# Fitting a nanobody to a Meiothermus HAD hydrolase

The target is a HAD hydrolase from Meiothermus, possibly a single domain of it: MLEFIAFDADDTLWHNETHFCAAQERFKALMQAYLGDTYDGNHLYETEVSNLPHYGYGVKSFALSMVETAIQLTGGRISAQDIHALLELAKEMLGAPVEVLPEVEAVLDELSGDYPLLLITKGDLFDQESKILRSGLAQYFRHIEVVSEKNTHTYGKILRRCGIRPEQFVMVGNSLRSDILPPLELGAQAVHIPSPQLWAYEHVQLENLRPKAYTQLRSIGELPEWLEAQWYRPQAHSERRSA

Its binding site is largely helical. One part combines hydrophobic F20, Y45, V49 and L52 with acidic E17, E46 and E48. Another offers polar K122, S175, R177 and S178.

The starting nanobody is: EVQLVESGGGLVQPGGSLRLSCAASGFTFSSYIMSWVRQAPGKGLEWIGRILGNLPPEYNPSLKSLVTISRDNSKNTLYLQMNSLRAEDTATYYCARGEPRSYASGADDFEPLAYWGQGTTVTVSS

Computed backbone of the complex, before any changes:
């Protein structure tokens, strides 16, 4: 019997990746002013990945990677004014209004009456806590967990600390790697609500990584009906629901 | 223009090994994530793994013990070493170029694979 529902935050409850995409376009324009058409964007991406062990995820890590990339690619010619502009861009991202996705608040309001809700989000502690408060959604969650990584160990620690058995737990999120596969590995359930921009990649890149028995929904608005169906087990539906 | 050309496929005995190559041109090879993907006859696409810069390659867990991905940026070439091959490894093998995405955002889904080679066929048979 499912008794606890956890949610991912970024790109599940509110827009996030679009802010990073917009910032990348502004960075590209700045790099083109120094480098012309030779800037292809991949160097920033490599710098971000190499910096994850040092800075983790989030806007601050992104900003440090932009500054580092700009210094490297321009051979130190980037002006102090342009470095300052990159820092101001990061502050704009950190202070941006939290754009809650359609149906999210209505669904959280409905479900919080029937279930204890958890928020489990990967990112910078300060920024993630600020976003949940500014979203107006914090009131719906019994527990808010900001973590550095979402793997089986992380989920196991959260469940043990909260006194939750895996069979009582469902994780809802947009990332197969972070939100779906690790909970399933623990014997919990997971519901995938993919972002449109990542849909094609997930079909190719993760097709054979995923267990056969996970649920995909088109929107969070379908979640309450799906949860009601989990309480009812008709006699004709005797097979196991796992892969 | 972006071109990716796989080679090194062919017939191999079960238990054998094979090394595939992907020659890249038309872009700054060292700046891109490169991936290997395969498609068995009548099946969907299966991601094998990827490599970004000088970082360790990332693999499909079900294939991790069987494959090694490497790149030689001085030759603009991506490699796939496959060992202990089985009949189910019979497939067309593609290399693909990843389009940039922000990793710092915490979006850990894979990058788009917008450019693909024509593929090289590996047949594992007695």
């Amino acid at each position: 019997m499912l008794e606890f529902i956890a949610f991912d935050a970024d790109d599940t409850l509110w827009h996030n990746e679009t802010h990073f995409c917009a910032a990348q376009e502004r960075f590209k324009a700045l790099m083109q002013a120094y480098l012309g058409d030779t800037y292809d964007g991949n160097h920033l991406y490599e710098t971000e990945v190499s910096n994850l062990p040092h800075y983790g995820y989030g806007v601050k890590s992104f900003a440090l990677s932009m500054v580092e990339t700009a210094i490297q690619l321009t051979g130190g010619r980037i002006s102090a004014q342009d470095i300052h502009a990159l820092l101001e861009l990061a502050k704009e991202m950190l202070g941006a209004p939290v754009e809650v996705l359609p149906e999210v608040e209505a669904v959280l309001d409905e479900l919080s009456g029937d279930y204890p809700l958890l928020l489990i989000t990967k990112g910078d502690l300060f920024d993630q806590e600020s976003k949940i408060l500014r979203s107006g959604l914090a009131q719906y969650f019994r527990h808010i967990e900001v973590v550095s990584e979402k793997n089986t160990h992380t989920y196991g620690k959260i469940l043990r600390r909260c006194g939750i058995r895996p069979e009582q737990f469902v994780m809802v999120g947009n990332s197969l790697r972070s939100d779906i596969l690790p909970p399933l590995e623990l014997g919990a359930q997971a519901v995938h609500i993919p972002s449109p921009q990542l849909w094609a990649y997930e079909h190719v890149q993760l097709e054979n990584l995923r267990p056969k028995a996970y649920t995909q929904l088109r929107s969070i608005g379908e979640l309450p009906e799906w949860l009601e169906a989990q309480w009812y087990r008709p006699q004709a539906h005797s097979e196991r629901r796992s892969a | 223009e972006v071109q990716l050309v796989e080679s090194g496929g062919g017939l191999v005995q079960p238990g054998g090994s094979l090394r595939l190559s992907c020659a890249a041109s038309g872009f700054t090879f060292s700046s891109y994530i490169m991936s290997w993907v395969r498609q068995a006859p009548g099946k969907g696409l299966e991601w094998i793994g990827r490599i970004l810069g000088n970082l360790p390659p990332e693999y499909n867990p079900s294939l991790k013990s069987l494959v090694t991905i490497s790149r030689d940026n001085s030759k603009n070439t991506l490699y796939l070493q496959m060992n202990s091959l089985r009949a189910e490894d019979t497939a067309t093998y593609y290399c693909a170029r990843g389009e940039p995405r922000s990793y710092a955002s915490g979006a850990d889904d894979f990058e788009p694979l917008a450019y693909w080679g024509q593929g090289t066929t590996v047949t594992v048979s007695s």

Its CDR3 loop spans both parts, with binder Y103 against target Y45, V49 and L52, and binder D108 forming a salt bridge with target K122. Numbering is sequential along each chain, and all mutations are in the binder. Every structure and binding outcome here is computed rather than measured.

## CDR1 and CDR3

What happens with S to N at position 31 and G to Y at position 106? The candidate is inferior by the score. In the parent sequence, the best design so far, S31 rests against target N42 and G106 grazes target Y57 and K122. The candidate cannot be placed reliably, so the cause is unclear.

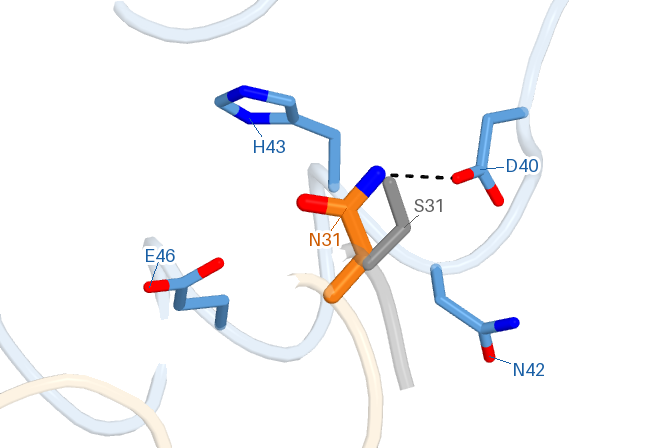
S to N at position 31, with the old side chain gray, the new one orange, and target D40, N42, H43 and E46 blue. Dashes in these pictures mark polar contacts in a single prediction; the text follows the consensus of the predictions, so the two can differ.

What about Y to N at position 103, S to T at position 105 and D to L at position 109? Together they are predicted to be harmful. In the parent sequence, Y103 covers hydrophobic surface, S105 hydrogen-bonds to target E17, and D109 meets target S175 and L198. Small, polar asparagine may cover that surface poorly, but there is no dependable model to check.

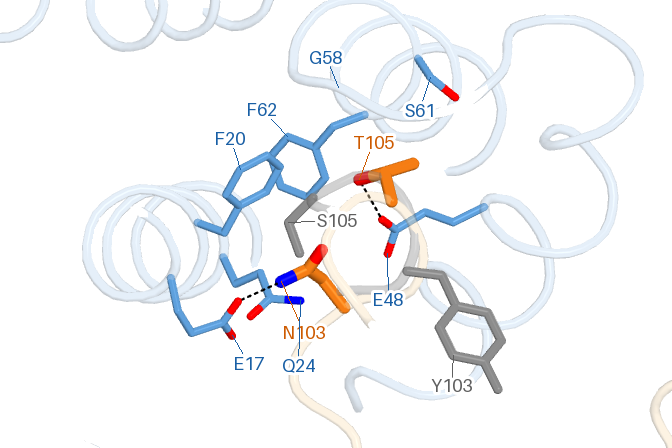
Y to N at position 103 and S to T at position 105, near target E17, F20 and E48.

Does P to Y at position 100 matter? It is predicted to be harmless, with no clear gain, and is not kept. Proline sits against target Y45, which the tyrosine only brushes. Binder D109 gains a hydrogen bond to the backbone of target L176, perhaps offsetting lost contacts with target N42 and L206.

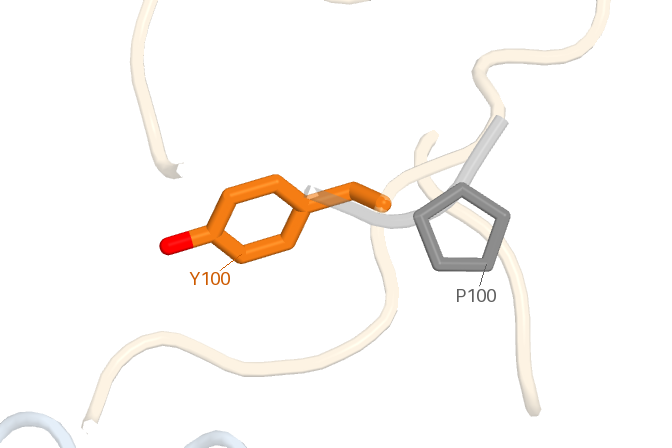
P to Y at position 100, with the old binder overlaid on the new pose.

## CDR2 and CDR3

What if P to Y at position 100 comes with G to S at position 53 and Y to L at position 103? This candidate is superior by the score and becomes the parent sequence. Y100 now lies against target G41, N42 and Y45. L103 keeps tyrosine's contacts with target Y45, E48 and V49, though not L52. S53 just reaches the target, and neighboring N54 gains a hydrogen bond to target E46. Broader contact along this helix may explain the gain, but no single mutation can take credit.

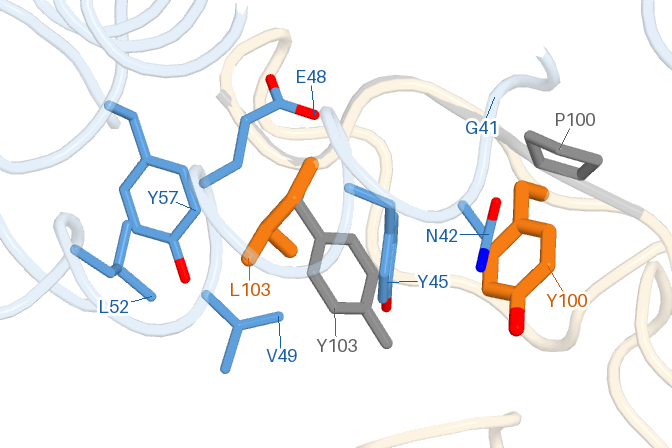
Y to L at position 103 and P to Y at position 100, near target N42, Y45, E48 and V49.

How do R to Y at position 50 and F to A at position 110 fare? The pair is predicted to be harmful. Either residue at position 50 only skims target Y45. F110 leans on target R177, whereas alanine hardly reaches target L198 and Q205, so lost aromatic packing is a plausible cost.

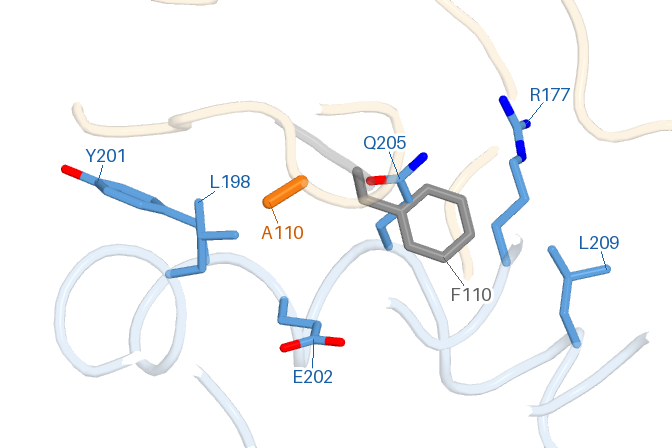
F to A at position 110, near target R177, L198 and Q205.

What does a charge reversal, D to R at position 109, do? The candidate is about level by the score, and aspartate stays. Arginine gives up hydrogen bonds to target S175 and the backbone of L176 and R177 for contact with target E17 and a salt bridge to E202. The exchange may roughly balance.

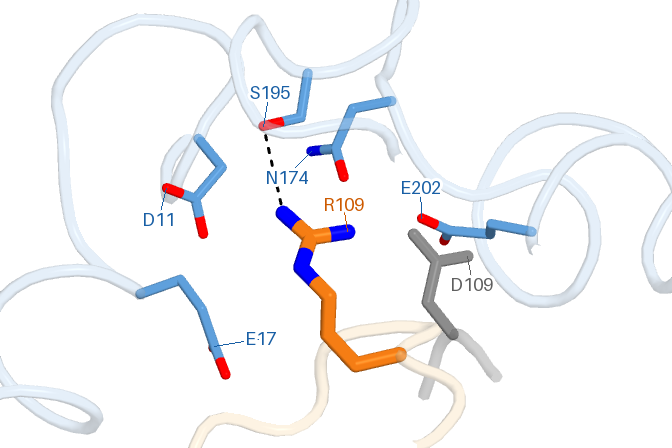
D to R at position 109, near target E17 and E202, with the old binder overlaid on the new pose.

Does a shorter acid, E to D at position 58, change anything? The mutation is predicted to be helpful and joins the parent sequence. Neither residue holds a steady contact with the target here, so there is no direct explanation. Elsewhere, binder S53 gains a hydrogen bond to target N42, and binder Y100 meets target L44.

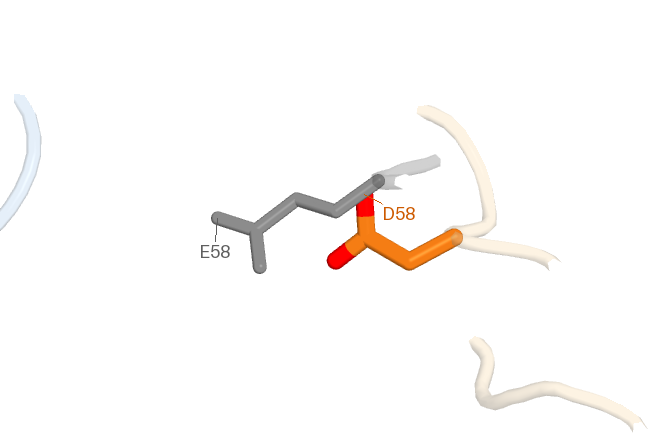
E to D at position 58, with no target residue near enough to show.

## The polar patch and the hydrophobic face

What follows from G to V at position 106? The candidate is far inferior by the score. Glycine lightly touches target Y57 and K122, while valine grazes target D11 and S175, and CDR2 loses contacts with target N42 and E46. The loop may need glycine's small size or backbone freedom.

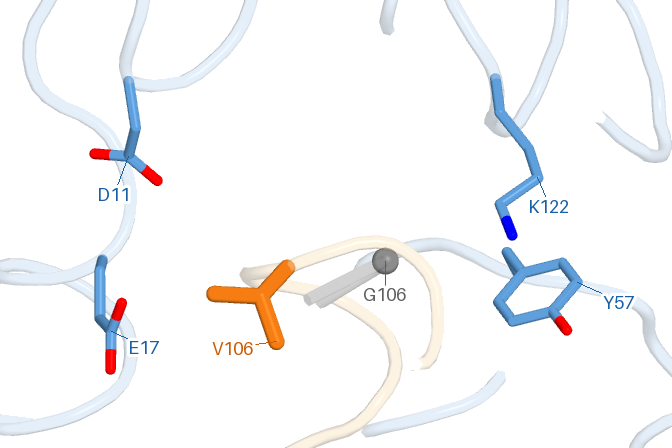
G to V at position 106, near target D11, E17, Y57 and K122.

How about L to Y at position 103 with D to E at position 109? This candidate is far superior by the score, and both mutations carry forward. The restored tyrosine reaches target L52 again. Glutamate keeps the hydrogen bond to the backbone of target L176, adds one to S175, and avoids aspartate's close approach to target E202. Fuller hydrophobic coverage and less charge repulsion could both contribute, though their effects cannot be separated.

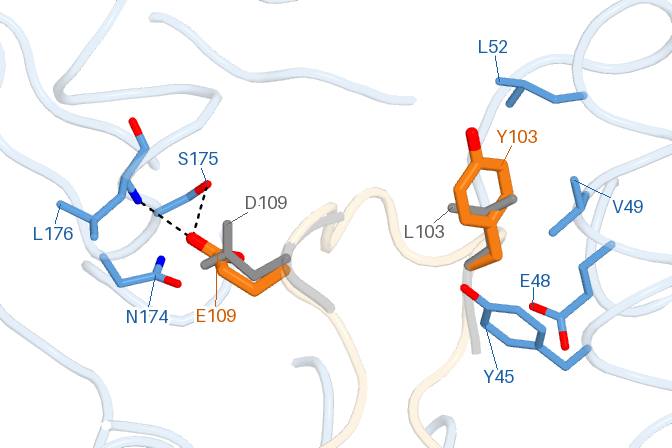
L to Y at position 103 and D to E at position 109, near target Y45, L52, S175 and L176.

What comes of Y to F at position 100, R to Q at position 101 and F to S at position 110? The set is predicted to be very harmful. In the parent sequence, Y100 now touches target Q24 and L44 and hydrogen-bonds to E48. Phenylalanine lacks the hydroxyl for that bond and lies against target G41 and N42. Positions 101 and 110 exchange packing against target E17 and Q205 for hydrogen bonds to target Q24 and H203. Any of these changes could be responsible.

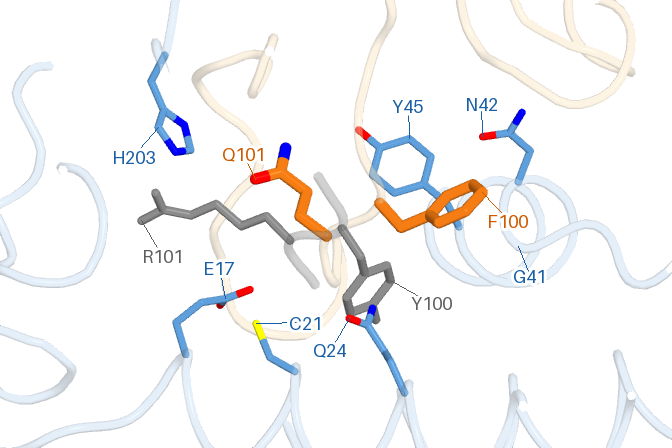
Y to F at position 100 and R to Q at position 101, near target E17, Q24, G41 and N42.

And L to F at position 52? It is far inferior by the score. Leucine fits against target Y45 and E46, while phenylalanine meets E46 and V49. Binder R50 also loses its packing against target Y45, suggesting that the larger ring unsettles the local fit.

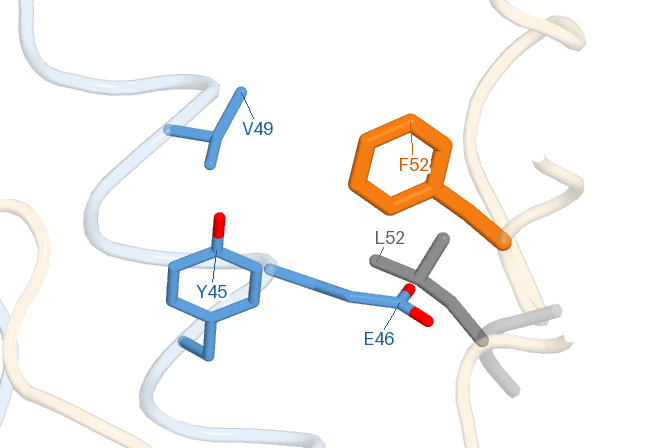
L to F at binder position 52, near target Y45, E46 and V49.

What if the starting residues return, with Y to P at position 100 and E to D at position 109? The reversal is predicted to be very harmful. The binder shifts, and proline touches target N42 in place of tyrosine's contacts with Q24, L44 and E48. Aspartate keeps the bond to target L176 but loses the one to S175. Longer reach probably matters at one or both positions.

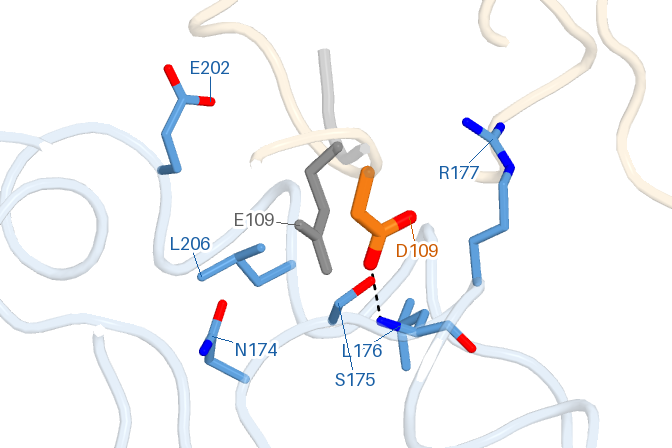
E to D at position 109, near target S175, L176 and E202.

## Small side chains in CDR1 and CDR3

How does S to Y at position 30 fare? The candidate is far inferior by the score. Serine brushes target D40 and N42, while tyrosine only skims target T38. Binder S53 loses a hydrogen bond to target D40, so the added bulk may disturb nearby interactions.

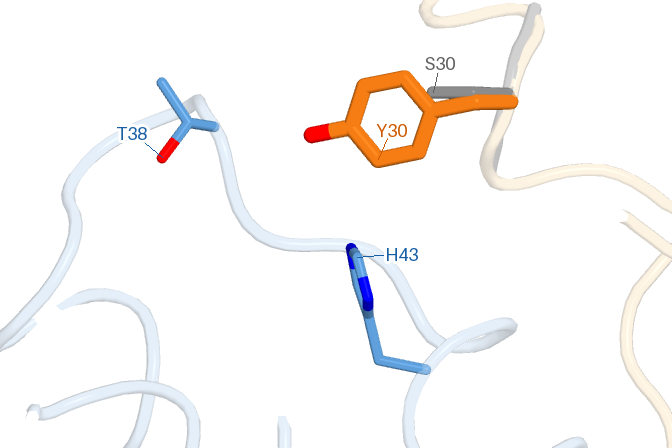
S to Y at position 30, near target T38 and H43, with the old binder overlaid on the new pose.

What does A to V at position 107 do? It is predicted to be very harmful. Valine makes fuller contact with target E17 than alanine does, but binder R101 loses its own contact there. A branched, nonpolar group may be a poor neighbor for this acid.

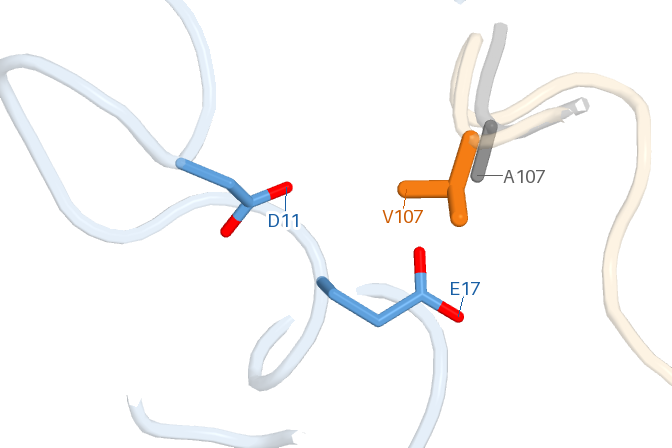
A to V at position 107, near target D11 and E17.

## The whole interface

The best design, far superior to the start by the score, is: EVQLVESGGGLVQPGGSLRLSCAASGFTFSSYIMSWVRQAPGKGLEWIGRILSNLPPDYNPSLKSLVTISRDNSKNTLYLQMNSLRAEDTATYYCARGEYRSYASGADEFEPLAYWGQGTTVTVSS

It carries G to S at position 53, E to D at position 58, P to Y at position 100 and D to E at position 109.

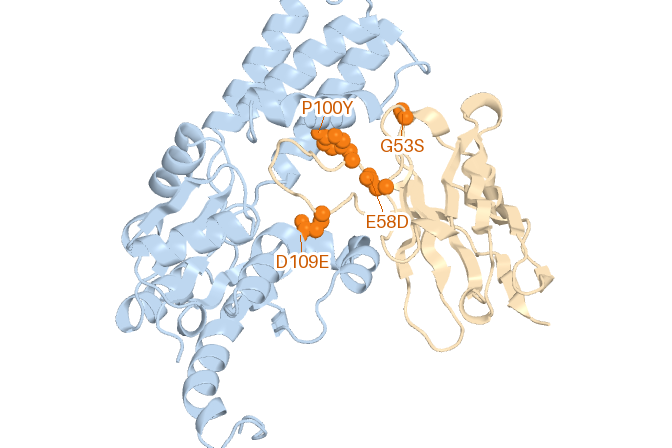
The final complex, with the target pale blue, the binder pale orange and the changed side chains as orange spheres.

The predictions favor a CDR3 that combines aromatic packing with precise polar contacts. Binder Y103 covers target Y45, V49 and L52, while Y100, in this sequence context, hydrogen-bonds to target E48. Binder S102 and S105 offer hydroxyls to target E48 and E17, and acidic D108 and E109 engage the target patch around K122 and S175. In CDR2, the favored design sets leucine at position 52 against target Y45 and polar S53 and N54 beside target N42 and E46. Aspartate is preferred at position 58, for unclear reasons.

The predictions disfavor the extra bulk tried at binder positions 30, 52, 106 and 107. Against this target, a lightly touching serine, glycine or alanine need not mean there is room to fill.